The target is a DUF6378 domain-containing protein.

Target sequence: MDKTEILRTANEYICNDRASTHGEAENNFTNISRLWSAYLNHPVTPQDVAILMVLLKVVRFKGNPSHVDNAIDMCGYSALAGEIGQSSETRMGVGK

Starting minibinder sequence: VNHRRYSEMEFWMAAAEIVNENPELSERQYSRIFKAVLSAYAEYGGSARGVRELRRRAREIARQ

The two are predicted to dock like this:
């Protein structure tokens, strides 16, 4: 699988369900951040969820360098983290 | 025949669906659902059975 297929597959995964990708992705990350915040007893933002999943995939990829799903997932989470961080309505300097 | 592998995030997304269905969860219910994701993924890996079991456990927690 080459770099173009990796990127195309990542796009497919993050857009897999159109309802999930048209605003529900950020809502789902918000709900996940609530789960993580409650368990950790510490505020976790939706962007933190995406970045922490990237870090998980870094570790997994180091352990399995030929396992391309780790690369696909890192691309997908990075794109989601970037999208969340670029929301113009929330770029008021609030710490995330 | 091997079934489609489900990623860790797909397990979290399944849990997020349960959270969305139950808007009045307590902090303890959130924490327990978090643990249910980890345990289901550890026990079943990225299998369809794991996702189904996660949903079942999360819904049970939401009723408590």
């Amino acid at each position: 699988m080459d770099k173009t297929e990796i990127l195309r597959t990542a796009n497919e995964y993050i857009c897999n369900d159109r309802a999930s990708t048209h605003g529900e992705a950020e809502n789902n990350f918000t709900n996940i951040s609530r789960l993580w915040s409650a368990y950790l007893n510490h505020p976790v933002t939706p962007q933190d969820v995406a970045i922490l999943m990237v870090l998980l995939k870094v570790v997994r990829f180091k352990g399995n360098p030929s396992h391309v799903d780790n690369a696909i997932d890192m691309c997908g989470y990075s794109a989601l983290a970037g999208e969340i961080g670029q929301s113009s309505e929330t770029r008021m300097g609030v710490g995330k | 025949v091997n079934h489609r592998r489900y990623s860790e995030m797909e397990f979290w997304m399944a849990a997020a669906e349960i959270v969305n269905e139950n808007p009045e969860l307590s902090e303890r219910q959130y924490s327990r659902i978090f643990k249910a994701v980890l345990s289901a993924y550890a026990e079943y890996g990225g299998s369809a059975r794991g996702v189904r079991e996660l949903r079942r456990r999360a819904r049970e927690i939401a009723r408590q």

Every structure and outcome described here came from a model's prediction, and none from an experiment.

## Variant 1: M13Q+S31A

We begin with both of the binder's contact helices. Met13, on the first, rested against the target's Asn28 and Phe29, and Ser31, on the second, against its Tyr39. With M13Q+S31A, the design was predicted to be about as effective a binder as before.

Gln13 only grazed the target's Arg18, Asn28 and Ile32, while Ala31 lay against its Ala38. Either the changes mattered little or they offset each other. The starting sequence remained the working design.

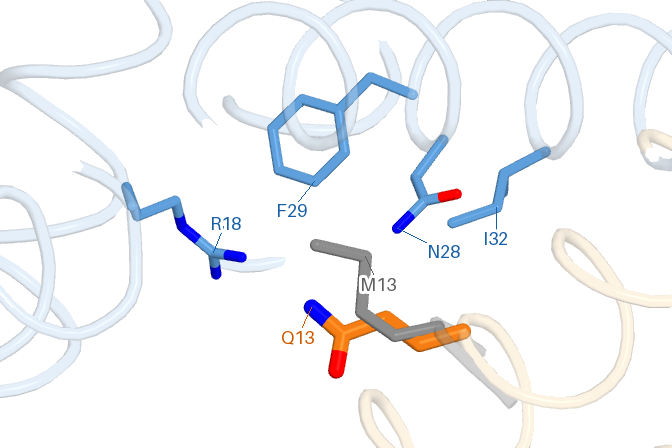
M13Q beside the target's Arg18, Asn28, Phe29 and Ile32, with the old side chain gray, the new one orange and target residues blue. In every panel, a dashed line is a polar contact in that particular model; a bond that most other predictions lack is treated as absent in the text.

## Variant 2: E8D+K35V

The binder's Glu8 formed salt bridges with the target's Lys57 and Arg60 and leaned on Leu56, while its Lys35 lay along the target's Tyr39. In the predictions, E8D+K35V seemed to diminish affinity.

No reliable complex emerged. Aspartate keeps the charge but shortens the reach, and valine is short and less suited to helices than lysine, so either could have been responsible. Both were dropped.

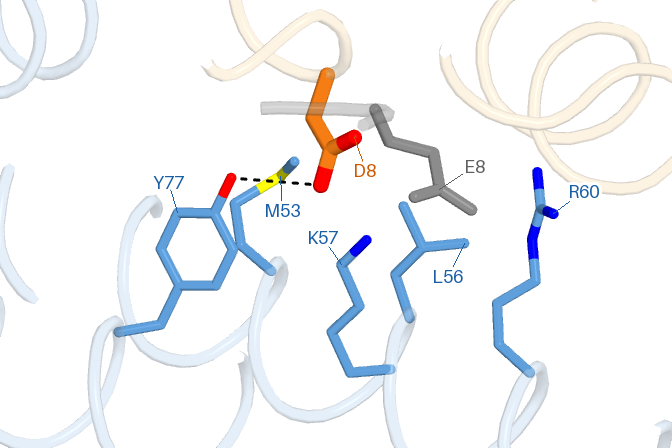
E8D with the target's Met53, Leu56, Lys57, Arg60 and Tyr77.

## Variant 3: V19R+F34L

Next came two hydrophobic binder residues. Val19 touched the target's Asn31 and Leu35, and Phe34 its Leu35, Trp36 and Tyr39. In simulations, V19R+F34L was predicted to bind less favorably than the working design and was set aside.

Its position on the target was uncertain. A long, charged arginine plausibly suited the surface of Leu35 poorly, though the leucine substitution may also have contributed.

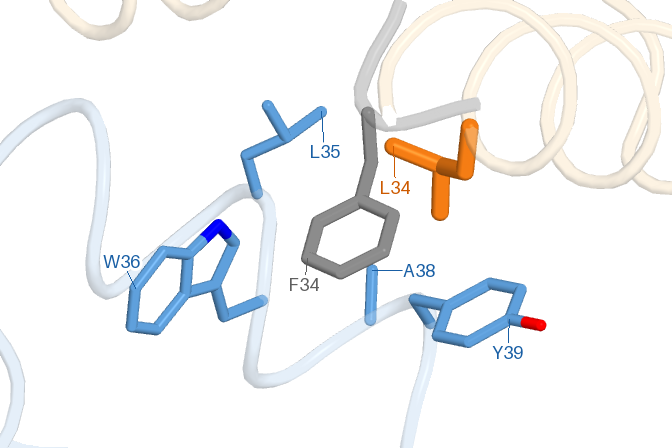
F34L with the target's Leu35, Trp36, Ala38 and Tyr39.

## Variant 4: F34I

Here the binder's Phe34, nestled against the target's Leu35, Trp36 and Tyr39, changed alone. The F34I variant was predicted to be a weaker binder than the working design.

The model could not place it with confidence, and it was not kept. Hydrophobicity alone was evidently insufficient: isoleucine branches right beside the backbone, a shape that may have fitted badly here.

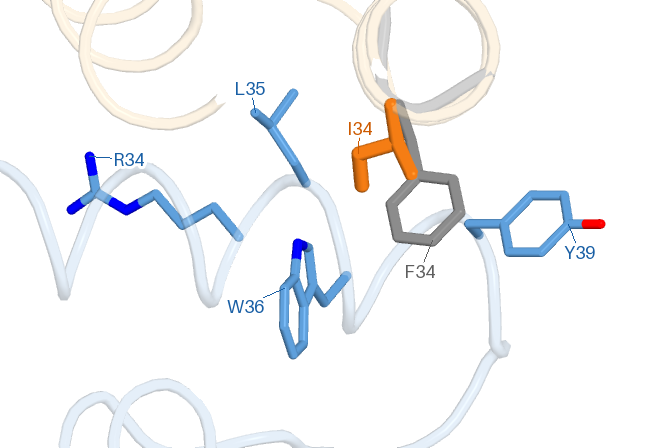
F34I laid onto the earlier design's pose, with the target's Arg34, Leu35, Trp36 and Tyr39.

## Variant 5: I33M

One position back, the binder's Ile33 also pressed on the target's Leu35. I33M seemed to lower the computed affinity.

There was no dependable pose to inspect. Perhaps flexible methionine supported Leu35, or the binder's own fold, less firmly than isoleucine did. The working design kept Ile33.

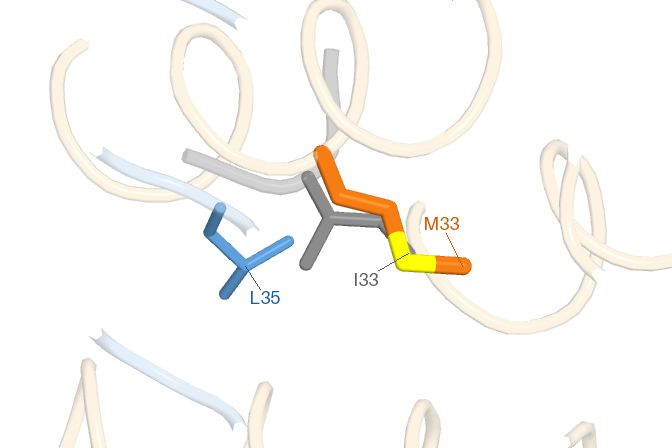
I33M with the target's Leu35.

## Variant 6: N20Q+E27K

The binder's Asn20 only brushed the target's Asn27 and Asn31, and its Glu27 scarcely reached the target's Ala38. In simulations of the complex, N20Q+E27K was predicted to bind far more favorably, and it became the working design.

Gln20 now hydrogen-bonded to the target's Asn27 and Asn31, while Lys27 lay across its Ala38 and hydrogen-bonded to its Asn41. Notice that both side chains grew longer. The extra reach probably brought their polar tips to partners, although we cannot divide the credit between them.

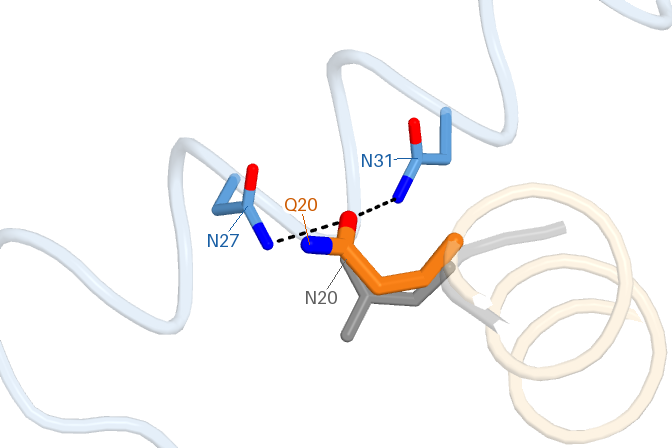
N20Q with the target's Asn27 and Asn31.

## Variant 7: E17D+F34A

The binder's Glu17 had no stable contact with the target, whereas Phe34 met the target's Leu35, Trp36 and Tyr39. E17D+F34A was predicted to make a stronger binder, and both substitutions were carried forward.

Asp17 just skimmed the target's Asn28. Ala34 gave up Trp36 but kept Leu35 and Tyr39. Elsewhere, the binder's Ser31 gained contact with the target's Ala38, and its Leu38 with Tyr39, while its Met9 lost Phe29. Alanine may have let the second helix settle closer in a way leucine and isoleucine had not. However, those were tried in an earlier design, and the aspartate could share the credit.

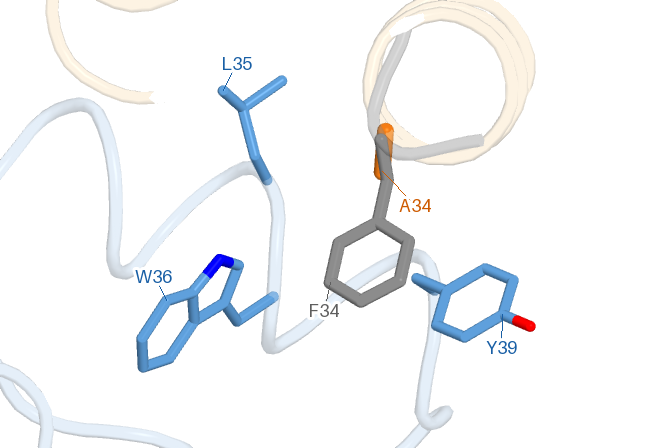
F34A with the target's Leu35, Trp36 and Tyr39.

## Variant 8: E8Q+V19F

By now the binder's Glu8 held a salt bridge to the target's Arg60 alone, and Val19 still sat against the target's Asn31 and Leu35. E8Q+V19F seemed to cut predicted affinity sharply and was discarded.

No convincing arrangement was found. Glutamine removed a charge, and phenylalanine may have crowded a space that suited valine, but the two effects could not be separated.

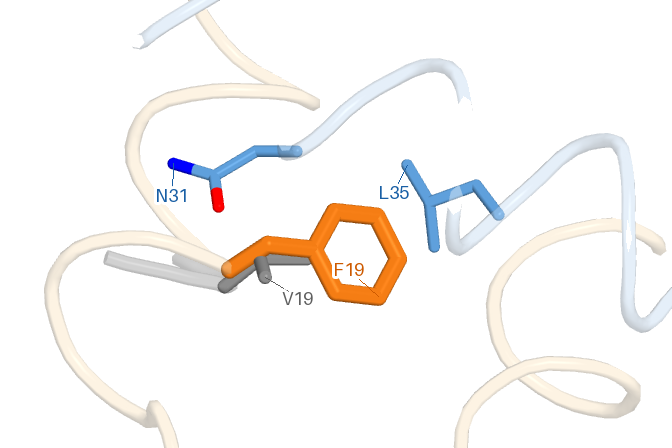
V19F laid onto the earlier design's pose, with the target's Asn31 and Leu35.

## Variant 9: E8I+A16M

This variant changed the binder's Glu8, the partner of the target's Arg60, along with Ala16, which lightly touched the target's Asn28, Asn31, Ile32 and Leu35. Simulations predicted that E8I+A16M would bind far less favorably, so the working design stood.

The complex was poorly defined. Light contacts need not mean spare room: Ala16 faced the target's helix, and methionine may have been too large there. Isoleucine's part remained unknown.

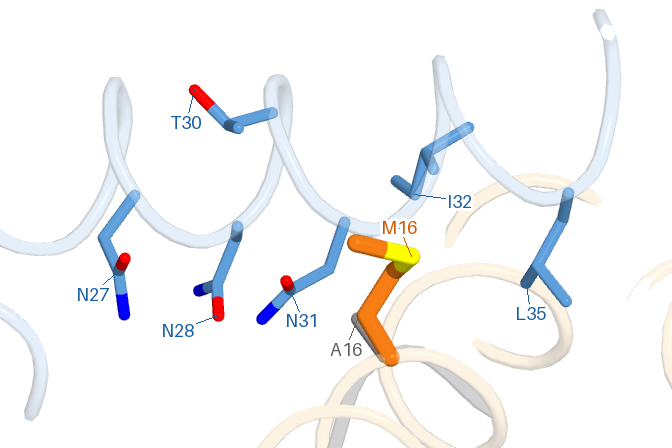
A16M laid onto the earlier design's pose, with the target's Asn27, Asn28, Thr30, Asn31, Ile32 and Leu35.

## Variant 10: Q20M+A34V

The binder's Gln20 hydrogen-bonded to the target's Asn27 and Asn31, and its Ala34 fitted against the target's Leu35 and Tyr39. Q20M+A34V was predicted to be a much weaker binder and went no further.

The model settled on no trustworthy pose. Methionine cannot replace an amide's hydrogen bonds, and valine brought back the branching near the backbone that we saw with isoleucine. Both were plausible liabilities.

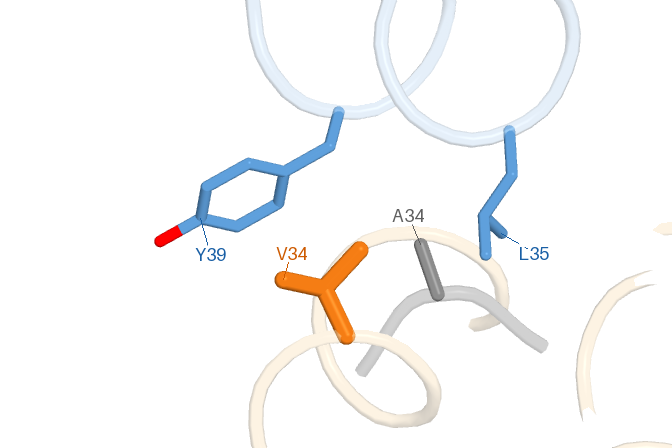
A34V with the target's Leu35 and Tyr39.

## Variant 11: E8W

Now the binder's Glu8, with its salt bridge to the target's Arg60, changed by itself. E8W seemed to enhance the modelled affinity and joined the working design.

Trp8 traded the salt bridge for contact with the target's Trp36 and Met53. Its broad ring probably buried nonpolar surface that smaller residues covered less well. So the charge was dispensable, at least with this replacement, and its loss need not explain the earlier glutamine and isoleucine variants.

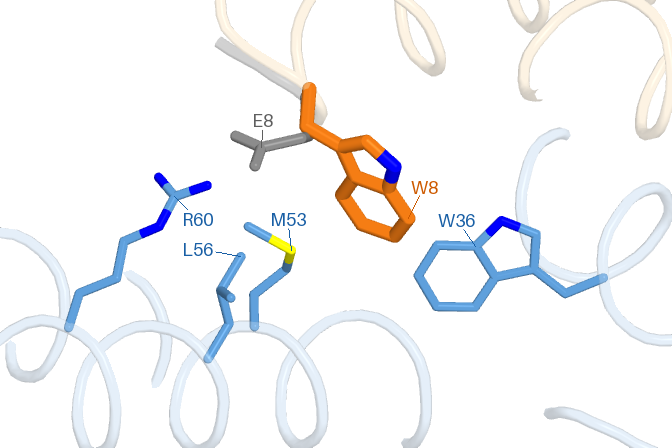
E8W with the target's Trp36, Met53, Leu56 and Arg60.

## Variant 12: V19A+K27M

The binder's Val19 covered the target's Asn31 and Leu35, while its Lys27 crossed the target's Ala38 to hydrogen-bond with Asn41. From the simulations, V19A+K27M was expected to bind much less favorably, and it was not adopted.

Ala19 kept Asn31 but fell short of Leu35. Met27 kept Ala38 but lost the hydrogen bond. Each side chain thus did only part of its predecessor's job, which likely accounted for the decline.

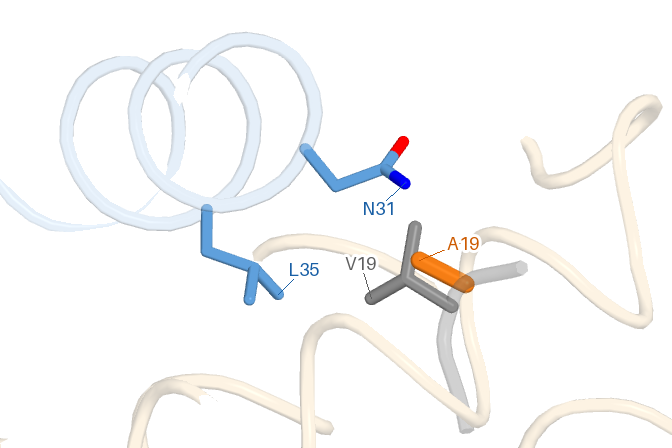
V19A with the target's Asn31 and Leu35.

## Variant 13: Q20F+Y30F

In the working design, Gln20 now hydrogen-bonded only to the target's Asn31, and Tyr30 rested on the target's Arg34 and Leu35. Q20F+Y30F was predicted to be a far weaker binder and was left behind.

It had no well-defined placement. Phenylalanine at position 20 could not offer the amide's hydrogen bond, an appealing explanation, but the loss of the hydroxyl at position 30 was never tested separately.

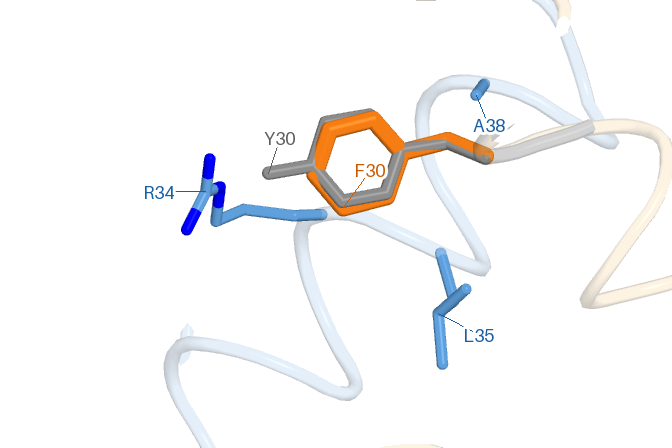
Y30F with the target's Arg34, Leu35 and Ala38.

## Variant 14: S31F

The binder's small Ser31 sat against the target's Ala38. S31F seemed to leave predicted affinity about intact.

Phe31 reached both Ala38 and Tyr39 on the target, but the binder's Lys27 lost its contact with Ala38. The gain and loss may have cancelled, and together with the earlier alanine variant this suggested a tolerant position. Serine stayed.

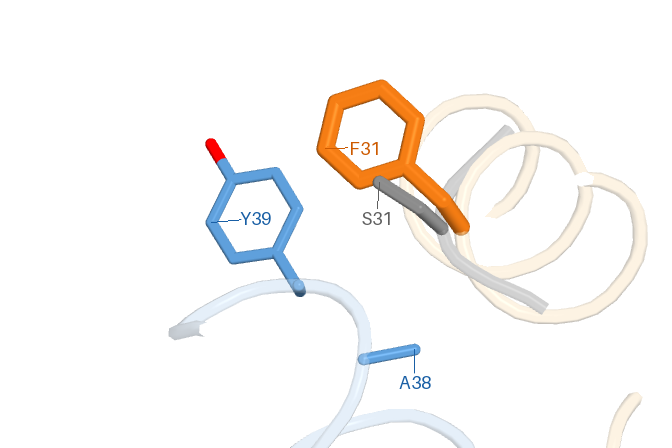
S31F with the target's Ala38 and Tyr39.

## Variant 15: Q20D+L38V

The binder's Gln20 hydrogen-bonded to the target's Asn31, and its Leu38 leaned on the target's Tyr39. In simulations, Q20D+L38V was predicted to bind less favorably, leaving the working design unchanged.

Asp20 bonded to the target's Asn27 instead, and Val38 still touched Tyr39. The shorter side chains may have fitted less snugly, though these contacts did not clearly explain the result.

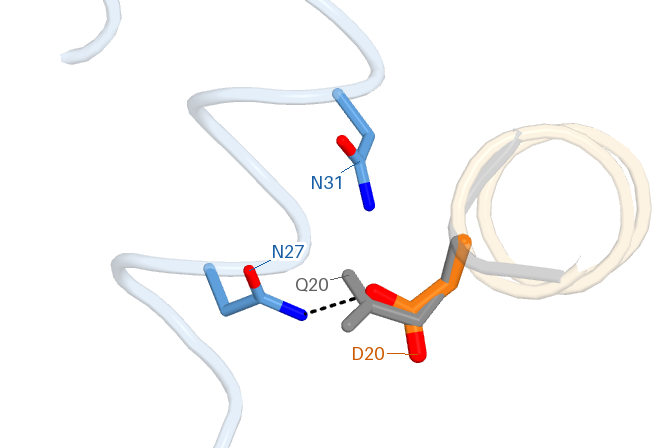
Q20D with the target's Asn27 and Asn31.

## Variant 16: A15P

Ala15, within the binder's first helix, made only glancing contact with the target's Leu35. A15P was predicted to be a much weaker binder and was rejected.

No credible complex was obtained. Proline lacks the backbone hydrogen that a helix needs, so it probably distorted the helix presenting the binder's Trp12, Met13 and Val19.

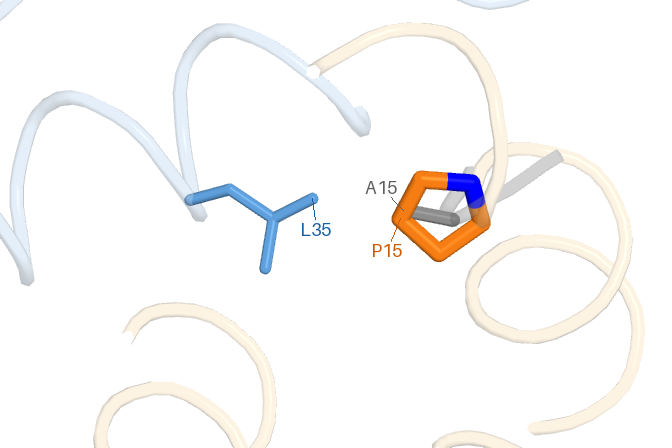
A15P with the target's Leu35.

## Variant 17: A16D+Q20E

The binder's Ala16 lay lightly against the target's Asn28, Asn31, Ile32 and Leu35, and its Gln20 hydrogen-bonded to Asn31. A16D+Q20E seemed to diminish the computed affinity greatly and was not retained.

Yet Asp16 pressed on the target's Asn28 and Asn31 and hydrogen-bonded to the latter, while Glu20 bonded to its Asn27 and Asn31. These contacts alone do not explain the loss. Partly burying neighboring negative charges may have cost more than the bonds repaid.

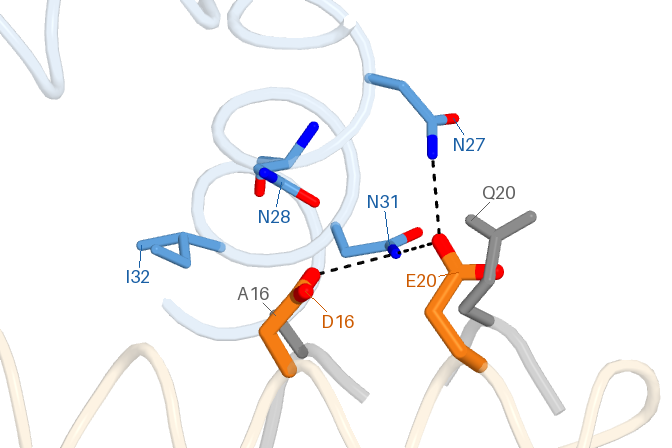
A16D+Q20E with the target's Asn27, Asn28, Asn31 and Ile32.

## What the target wants

The best design overall was variant 11, carrying E8W+E17D+N20Q+E27K+F34A. It was predicted to bind far better than the start, with a confidently modelled interface.

Final sequence: VNHRRYSWMEFWMAAADIVQENPELSKRQYSRIAKAVLSAYAEYGGSARGVRELRRRAREIARQ

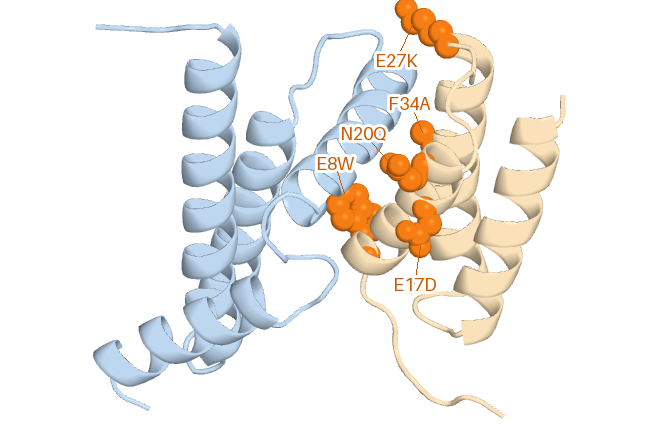
The final complex, with the target pale blue, the binder pale orange and side chains that differ from the start as orange spheres.

So what should we take away? The predictions favor broad nonpolar coverage from the binder's first helix. Trp8 met the target's Trp36 and Met53, Met9 its Phe29 and Met53, and Trp12 its Ile32, Leu35 and Trp36. Met13 covered its Ala19, Asn28 and Phe29. Of these positions, 9 and 12 were never varied.

The target's Leu35 was the hub, also surrounded by the binder's Val19, Tyr30, Ile33 and Ala34, while the target's Tyr39 received Ala34, Lys35 and Leu38. Shape seemed to matter here: the predictions favor valine at binder position 19, isoleucine at 33 and small alanines at 16 and 34, with latitude at 31. At the edges they favor long polar side chains, a neutral glutamine at 20 for the target's Asn31 and a lysine at 27 for its Asn41.

They disfavor proline within the first helix and isoleucine at 34. More tentatively, because these came in pairs, they disfavor leucine or valine at 34, bulk or charge at 16 and 19, alanine at 19, nonpolar residues at 20 and 27, and acidic ones at 20.